# Mutating a minibinder against yeast glutathione S-transferase 2

We start with a helical minibinder of 87 residues, resting two of its helices against glutathione S-transferase 2 from Saccharomyces cerevisiae.

The target sequence: MNGRGFLIYNGGEKMKQKMIIYDTPAGPYPARVRIALAEKNMLSSVQFVRINLWKGEHKKPEFLAKNYSGTVPVLELDDGTLIAECTAITEYIDALDGTPTLTGKTPLEKGVIHMMNKRAELELLDPVSVYFHHATPGLGPEVELYQNKEWGLRQRDKALHGMHYFDTVLRERPYVAGDSFSMADITVIAGLIFAAIVKLQVPEECEALRAWYKRMQQRPSVKKLLEIRSKSS

The starting design: SKTAKELAEILAGYTPEERVEAGEEAVKRYYFVFGDDEYLSEEKLEELLEAFKNADEDEFDELFDEDDEDDLIFLKWLIKVAEDVRE

Computed backbone of the complex, before any changes:
Amino acid sequence: MNGRGFLIYNGGEKMKQKMIIYDTPAGPYPARVRIALAEKNMLSSVQFVRINLWKGEHKKPEFLAKNYSGTVPVLELDDGTLIAECTAITEYIDALDGTPTLTGKTPLEKGVIHMMNKRAELELLDPVSVYFHHATPGLGPEVELYQNKEWGLRQRDKALHGMHYFDTVLRERPYVAGDSFSMADITVIAGLIFAAIVKLQVPEECEALRAWYKRMQQRPSVKKLLEIRSKSS
Amino acid sequence: SKTAKELAEILAGYTPEERVEAGEEAVKRYYFVFGDDEYLSEEKLEELLEAFKNADEDEFDELFDEDDEDDLIFLKWLIKVAEDVRE
Repeated sequence: MNGRGFLIYNGGEKMKQKMIIYDTPAGPYPARVRIALAEKNMLSSVQFVRINLWKGEHKKPEFLAKNYSGTVPVLELDDGTLIAECTAITEYIDALDGTPTLTGKTPLEKGVIHMMNKRAELELLDPVSVYFHHATPGLGPEVELYQNKEWGLRQRDKALHGMHYFDTVLRERPYVAGDSFSMADITVIAGLIFAAIVKLQVPEECEALRAWYKRMQQRPSVKKLLEIRSKSS
Repeated sequence: SKTAKELAEILAGYTPEERVEAGEEAVKRYYFVFGDDEYLSEEKLEELLEAFKNADEDEFDELFDEDDEDDLIFLKWLIKVAEDVRE
């Protein structure tokens, strides 16, 4: 625990950057960052602090002071800097070792990876989340103060269309953003993990997406996440 | 308690097979929503499955105290799960 941190270059000296992540181990959005950390061999460099979602801890003033949006995960650095949003945290993590493998090295790679990551958020992961919060019991009556079932069901349909879209992408490429695994794949993985929890299955005709997902589940980073979720489940 | 009675009454309107299914779904969703807190032990989750099967107010009252804030939140959540599974 005292040795936690990641060696960085600062002013001509190597030093450890301590990182704290506020999250919930079972959460699909936190899963994006946990997979990214595992892919970068940084998972042991981070201290995790649990935030209780069903008690609404993420909506209380103390947490809102860390993240205006009231969402997890949030990354805290040694100097007190707070970085929210999975894409932003992943960019930070990926750049930290000087060798970005998840977020792109060239302008073209960065553009395509970010486009596909945003598509995965807007067309799959976020719609599944809206379905969960609006058309299922969600996090319970103390957190789900407003629910619109019709809107939730429309978002479920949007997520299904998103699955078909990523199936067409994966017929043509081995990974969501091209020839290499990237944060865009991580976001689709998180979307499918969340979909499974709410009983939203990948359609049988989406053969490329199903095959890709089986391959993703064999990655050590994803297996490590499943170990955490198995204990939580 | 009032909340345990409401849950038991909802479940009493289900077939025995439906009660088992609702209990199993509640435990599955429990791990996703509550499992990080270790709020319920595995033994209590087994007792919860049995309480669902029996639709028995007294069994729910044995597991949960309506005057405990966390237990009340959880009981209300269970009511919503039971309703959702039927639909």

On binder helix 2, Phe32 sits among the target's Pro28, Phe132, Phe194 and Ile197, while Asp36 and Asp37 reach a more polar patch around target Thr24, Arg50 and Asn52. Helix 5 follows the target loop from Pro137 to Glu142, and both helices meet target Trp54.

All structures and binding effects here are computed, and would take experiments to confirm. Each candidate carries mutations in the binder and is compared with the parent sequence, the best design so far.

## p.Val33Ile and p.Asp84Trp

Val33, on helix 2, touches target Leu139, and Asp84, on helix 5, touches target Pro137. With both enlarged, predicted binding is far stronger, and this candidate becomes the parent sequence.

Ile33 adds target Trp54, while Trp84 spreads across target Thr136, Pro137, Val198 and Lys199. Burying more nonpolar surface may explain the gain, but we cannot credit either mutation alone.

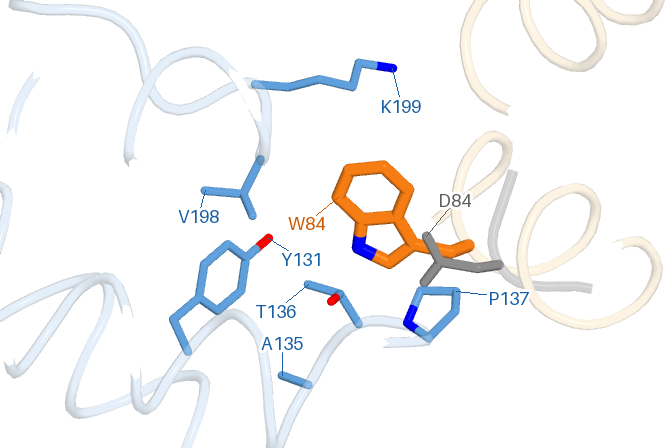
Here is p.Asp84Trp, old side chain gray and new one orange, with target residues including Pro137, Val198 and Lys199 in blue. Each close-up shows one of several predicted models, with close polar atoms joined by dashes; only those that persist from model to model count as bonds in the text.

## p.Tyr31Leu and p.Glu42Asp

Tyr31 lies against target Lys231 and Ser232, whereas Glu42, on helix 3, has no lasting contact. The pair of mutations weakens predicted binding, so we keep the parent sequence.

Leu31 retains only target Ser232, and Asp42 just grazes the target's tail. Losing the aromatic ring may matter, though the two effects are not separated.

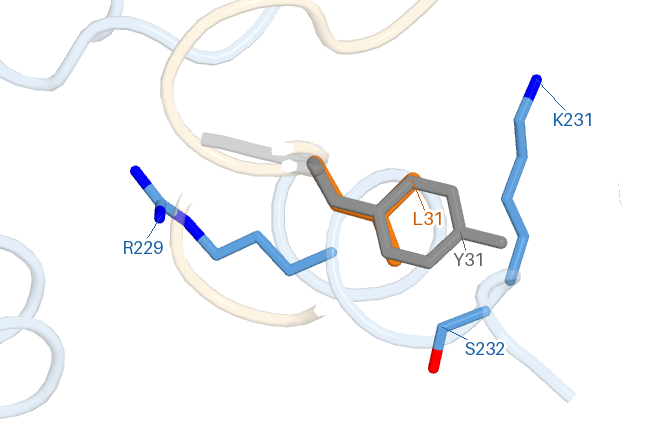
The p.Tyr31Leu mutation appears beside target Arg229, Lys231 and Ser232.

## p.Val81Ile

Val81, on helix 5, rests on target Pro137. Add one carbon, and predicted binding is weaker, so valine stays.

Ile81 meets the same proline, but across the interface binder Phe32 loses target Phe132. Perhaps the extra bulk nudges the binder out of its fit.

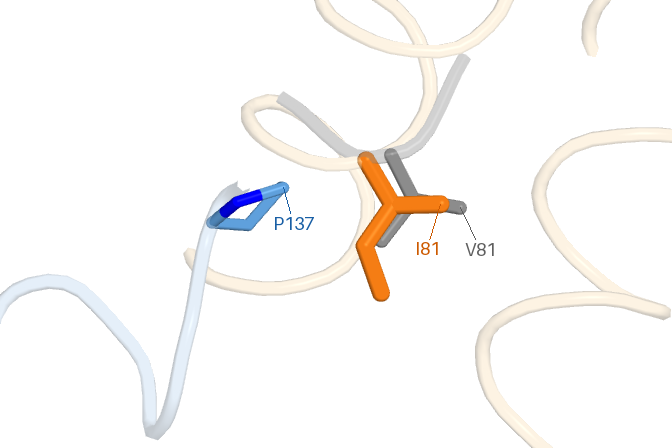
We see p.Val81Ile with target Pro137.

## p.Lys28Phe and p.Ile33Val

On helix 2, Lys28 touches target Ile197 and hydrogen-bonds to the backbone of target Ala196, while Ile33 spans target Trp54 and Leu139. Predicted binding is probably weaker for this candidate, which is set aside.

Phe28 keeps target Ile197 but cannot supply that hydrogen bond, and Val33 now meets target Phe132 instead of its former partners. Either change could be responsible.

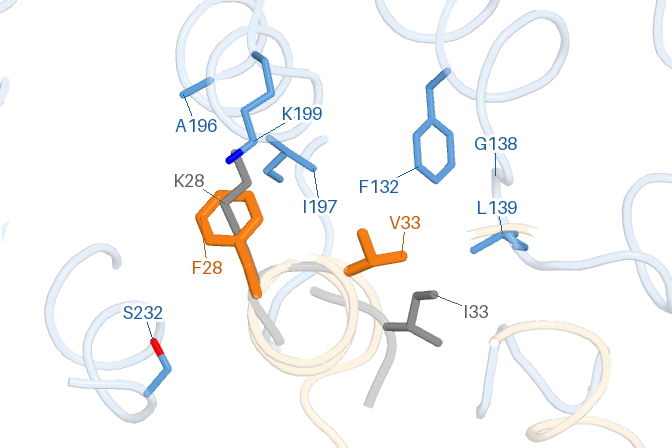
Both p.Ile33Val and p.Lys28Phe are drawn with target Phe132, Leu139, Ala196 and Ile197.

## p.Trp77Val

Trp77, on helix 5, covers target Trp54, Pro137, Gly140 and Pro141. What happens when it shrinks to valine? Predicted binding is about the same, and the parent sequence stands.

Val77 only brushes the loop. New contacts elsewhere, such as binder Tyr39 with target Trp54, may compensate.

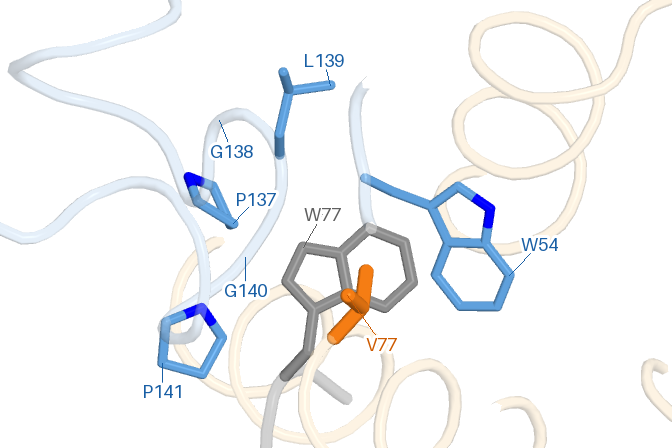
This view shows p.Trp77Val near target Trp54 and the Pro137 to Pro141 loop.

## p.Lys80Ser

Lys80, a turn further along helix 5, leans on target Pro137. Serine here gives weaker predicted binding and is not kept.

Ser80 still reaches that proline, so the local contacts do not explain the loss. Serine's smaller surface or lower helix propensity might.

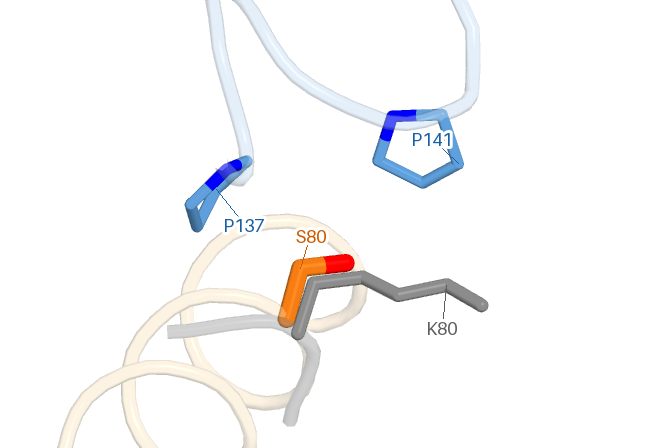
Target Pro137 and Pro141 accompany p.Lys80Ser.

## p.Tyr31Asn and p.Trp77Val

This candidate replaces two aromatics: Tyr31, beside target Lys231 and Ser232, and Trp77, over target Trp54 and the Pro137 loop. Predicted binding hardly moves, and neither mutation is carried forward.

Both new side chains make only glancing contact. Apparently neither ring is essential here, which cautions us against blaming the earlier Leu31 result simply on a missing ring.

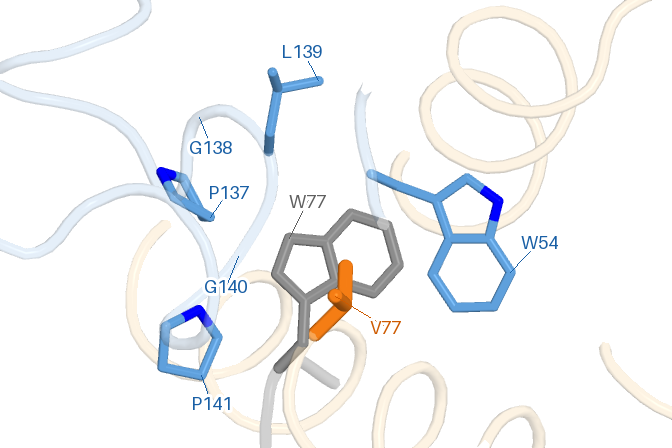
Of this pair, p.Trp77Val is shown with target Trp54, Leu139, Gly140 and Pro141.

## p.Arg29Thr

Arg29, on helix 2, lies against target Phe132 and hydrogen-bonds to target Thr136. Threonine leaves predicted binding essentially unchanged, so the parent sequence remains.

Thr29 merely skims target Phe132 and Ile197. That suggests the arginine's hydrogen bond brings little net benefit.

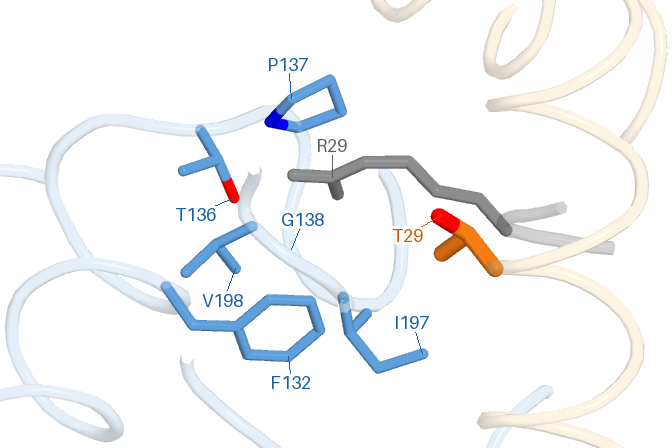
Around p.Arg29Thr we see target Phe132, Thr136 and Ile197.

## p.Phe34Val

Phe34, also on helix 2, contacts target Trp54, and its backbone hydrogen-bonds to target Arg50. With valine, predicted binding is probably weaker, and we keep phenylalanine.

Val34 preserves both contacts. A small branched side chain may cover the tryptophan less well, or suit the helix less.

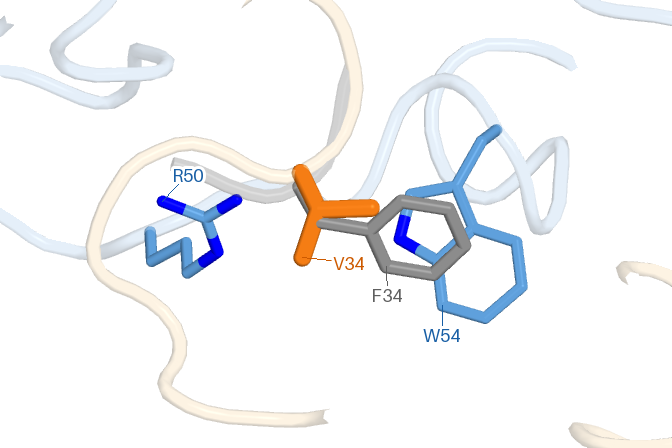
The view of p.Phe34Val includes target Arg50 and Trp54.

## p.Arg29Met

Back to Arg29, with its contact to target Phe132 and hydrogen bond to target Thr136. Methionine makes predicted binding stronger and enters the parent sequence.

Met29 keeps target Phe132 without the hydrogen bond, and binder Ile33 now reaches that ring too. A long, uncharged side chain plausibly suits this aromatic surface: arginine has the reach but brings a charge, while threonine lacks the reach.

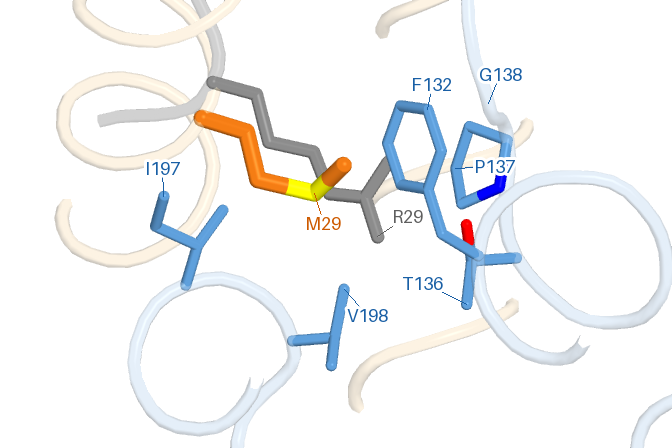
Here p.Arg29Met appears with target Phe132, Thr136 and Pro137.

## p.Glu25Val and p.Lys76Leu

Glu25, on helix 2, touches target Lys199, and Lys76, on helix 5, touches target Pro141. When both turn hydrophobic, predicted binding weakens, and the candidate is dropped.

Val25 scarcely reaches the lysine, Leu76 has no stable contact, and the binder shifts. The salt bridge from binder Glu21 to target Lys199 also disappears. The shorter nonpolar side chains may fail to hold these edges in place, though their effects are entangled.

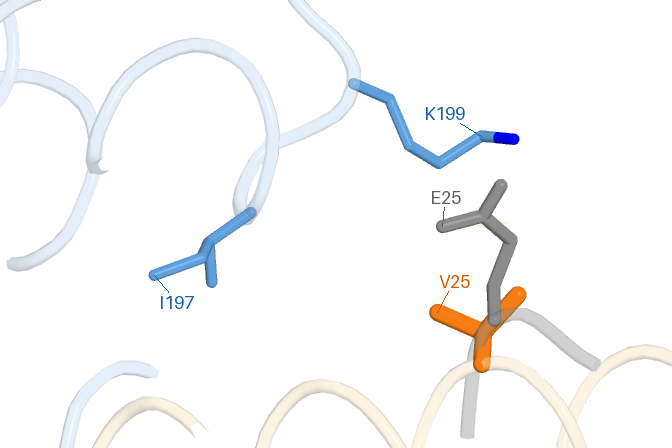
Target Ile197 and Lys199 are drawn with p.Glu25Val.

## p.Trp77Val and p.Trp84Leu

Trp77 now touches target Pro137 and hydrogen-bonds to the backbone of target Gly138. Trp84 covers target Thr136, Pro137, Val198 and Lys199 and hydrogen-bonds to target Tyr131. Replace both, and predicted binding is far weaker; the parent sequence stays.

The binder cannot be placed reliably, so we have no contacts to read. Since Val77 is tolerated in the earlier parent sequence, Leu84 or the combined loss may be the cause.

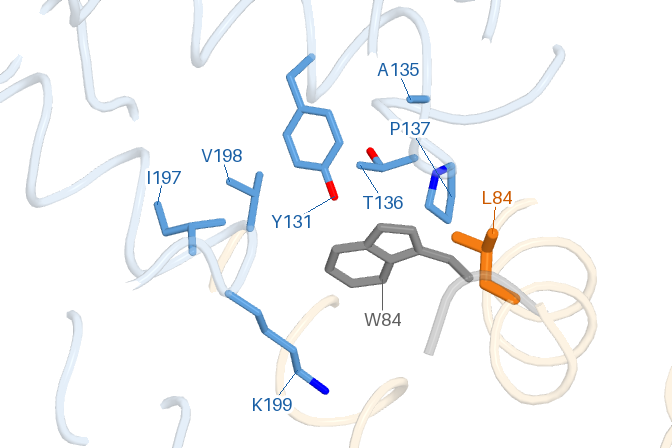
We see p.Trp84Leu with target Tyr131, Pro137, Val198 and Lys199.

## p.Lys80Trp

Lys80, whose partner is target Pro137, now becomes tryptophan. The result is much the same predicted binding, and lysine is retained.

Trp80 adds target Gly140, Pro141, Glu144 and Gln147, but binder Asp36 loses hydrogen bonds to target Thr24 and Arg50. These changes may cancel. Unlike serine, both lysine and tryptophan offer the proline substantial surface.

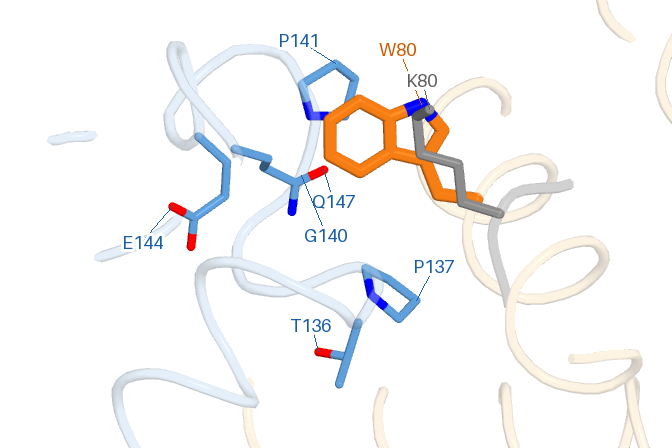
This close-up shows p.Lys80Trp with target Pro137, Pro141, Glu144 and Gln147.

## p.Glu59Leu and p.Trp84Asp

Glu59, on helix 4, has no persistent target contact, while Trp84 bridges the target's Pro137 and Val198 regions. With leucine at the first site and the original aspartate at the second, predicted binding is roughly level. Neither is adopted.

Leu59 stays clear of the target, and Asp84 touches only target Pro137. Trp84 therefore looks dispensable here, hinting that Ile33 matters in the first gain, although Leu59 and Met29 complicate the comparison.

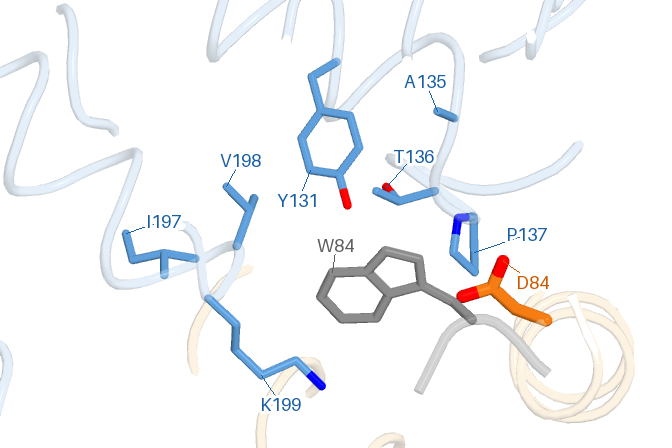
The p.Trp84Asp mutation is drawn with target Tyr131, Thr136, Pro137 and Val198.

## p.Glu25Asp and p.Ile73Tyr

Glu25 lies against target Lys199, and Ile73, on helix 5, touches target Trp54 and Glu142. Predicted binding comes out slightly stronger, and both mutations join the parent sequence.

Asp25 forms a salt bridge with the lysine. Tyr73 keeps the old partners, adds target Gly140 and hydrogen-bonds to the backbone of target Leu139. Either new polar interaction could account for the small gain.

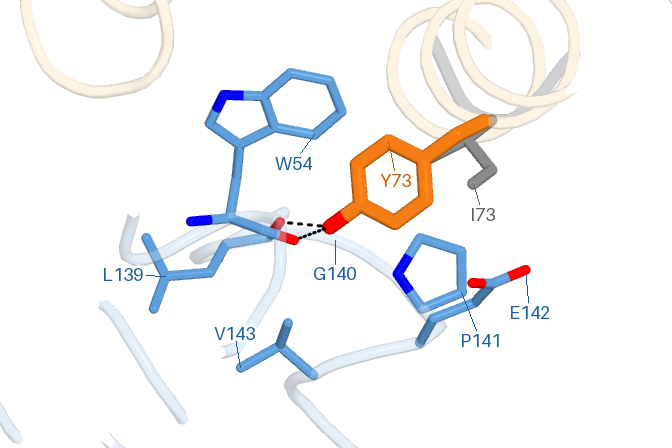
Around p.Ile73Tyr are target Trp54, Leu139, Gly140 and Glu142.

## p.Asp25Tyr and p.Asp36Gln

Asp25 pairs with target Lys199. Asp36 pairs with target Arg50, touches target Pro25, and hydrogen-bonds to the target's Thr24 and Ala26 backbone. Removing both charges makes little difference to predicted binding, and the parent sequence holds.

Gln36 has only a backbone hydrogen bond to target Arg50, while Tyr25 lies on target Ile197 and Lys199 and hydrogen-bonds to target Gln201. Gains at one site may offset losses at the other.

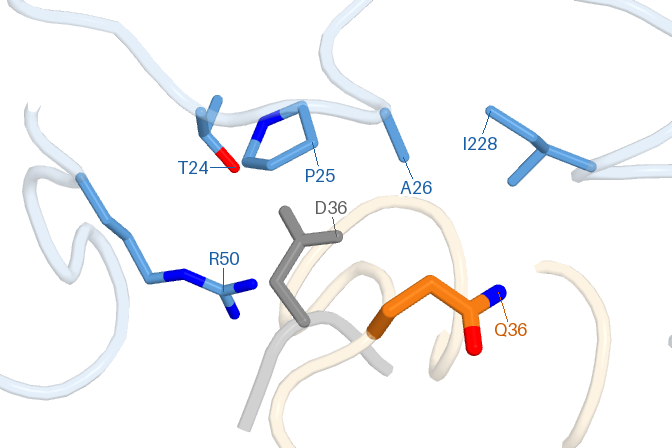
Here is p.Asp36Gln beside target Thr24, Pro25, Ala26 and Arg50.

## What this target wants from a binder

The best design carries p.Glu25Asp, p.Arg29Met, p.Val33Ile, p.Ile73Tyr and p.Asp84Trp. Its predicted binding is far stronger than the starting design's, and its interface is modelled with confidence.

Its sequence: SKTAKELAEILAGYTPEERVEAGEDAVKMYYFIFGDDEYLSEEKLEELLEAFKNADEDEFDELFDEDDEDDLYFLKWLIKVAEWVRE

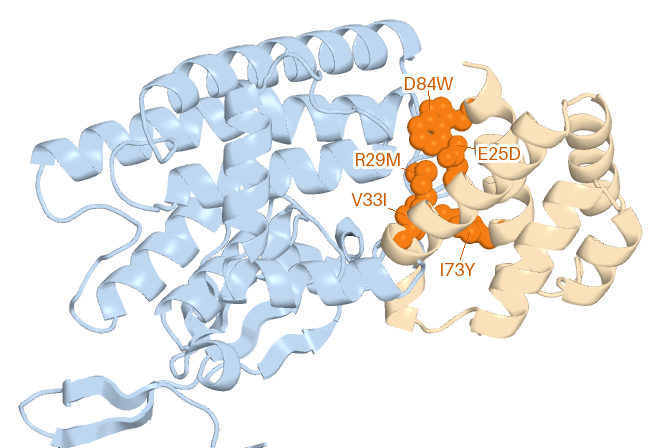
The whole complex shows the target in pale blue and the binder in pale orange, with side chains that differ from the start as orange spheres.

On binder helix 2, the predictions favor a hydrophobic center: Met29, Phe32 and Ile33 around target Phe132, and probably an aromatic at 34 against target Trp54. The long, uncharged side chain at 29 is the only gain traced to a single mutation. Acidic residues flank this center, with Glu21 and Asp25 facing target Lys199, and Asp36 and Asp37 facing target Arg50, although the charges at 25 and 36 appear replaceable together.

On helix 5, the favored design places Tyr73 against target Trp54 and the loop backbone, and surrounds target Pro137 with a sizeable side chain at 80, a compact valine at 81, and tryptophans at 77 and 84. Binder Asp70 and Glu87 add salt bridges to target Lys55 and Lys149, but these, like binder Phe32, are never tested by mutation.

The predictions advise against serine at 80, isoleucine at 81 and probably valine at 34. They also disfavor the pairs Leu31 with Asp42, Val25 with Leu76, probably Phe28 with Val33, and above all Val77 with Leu84.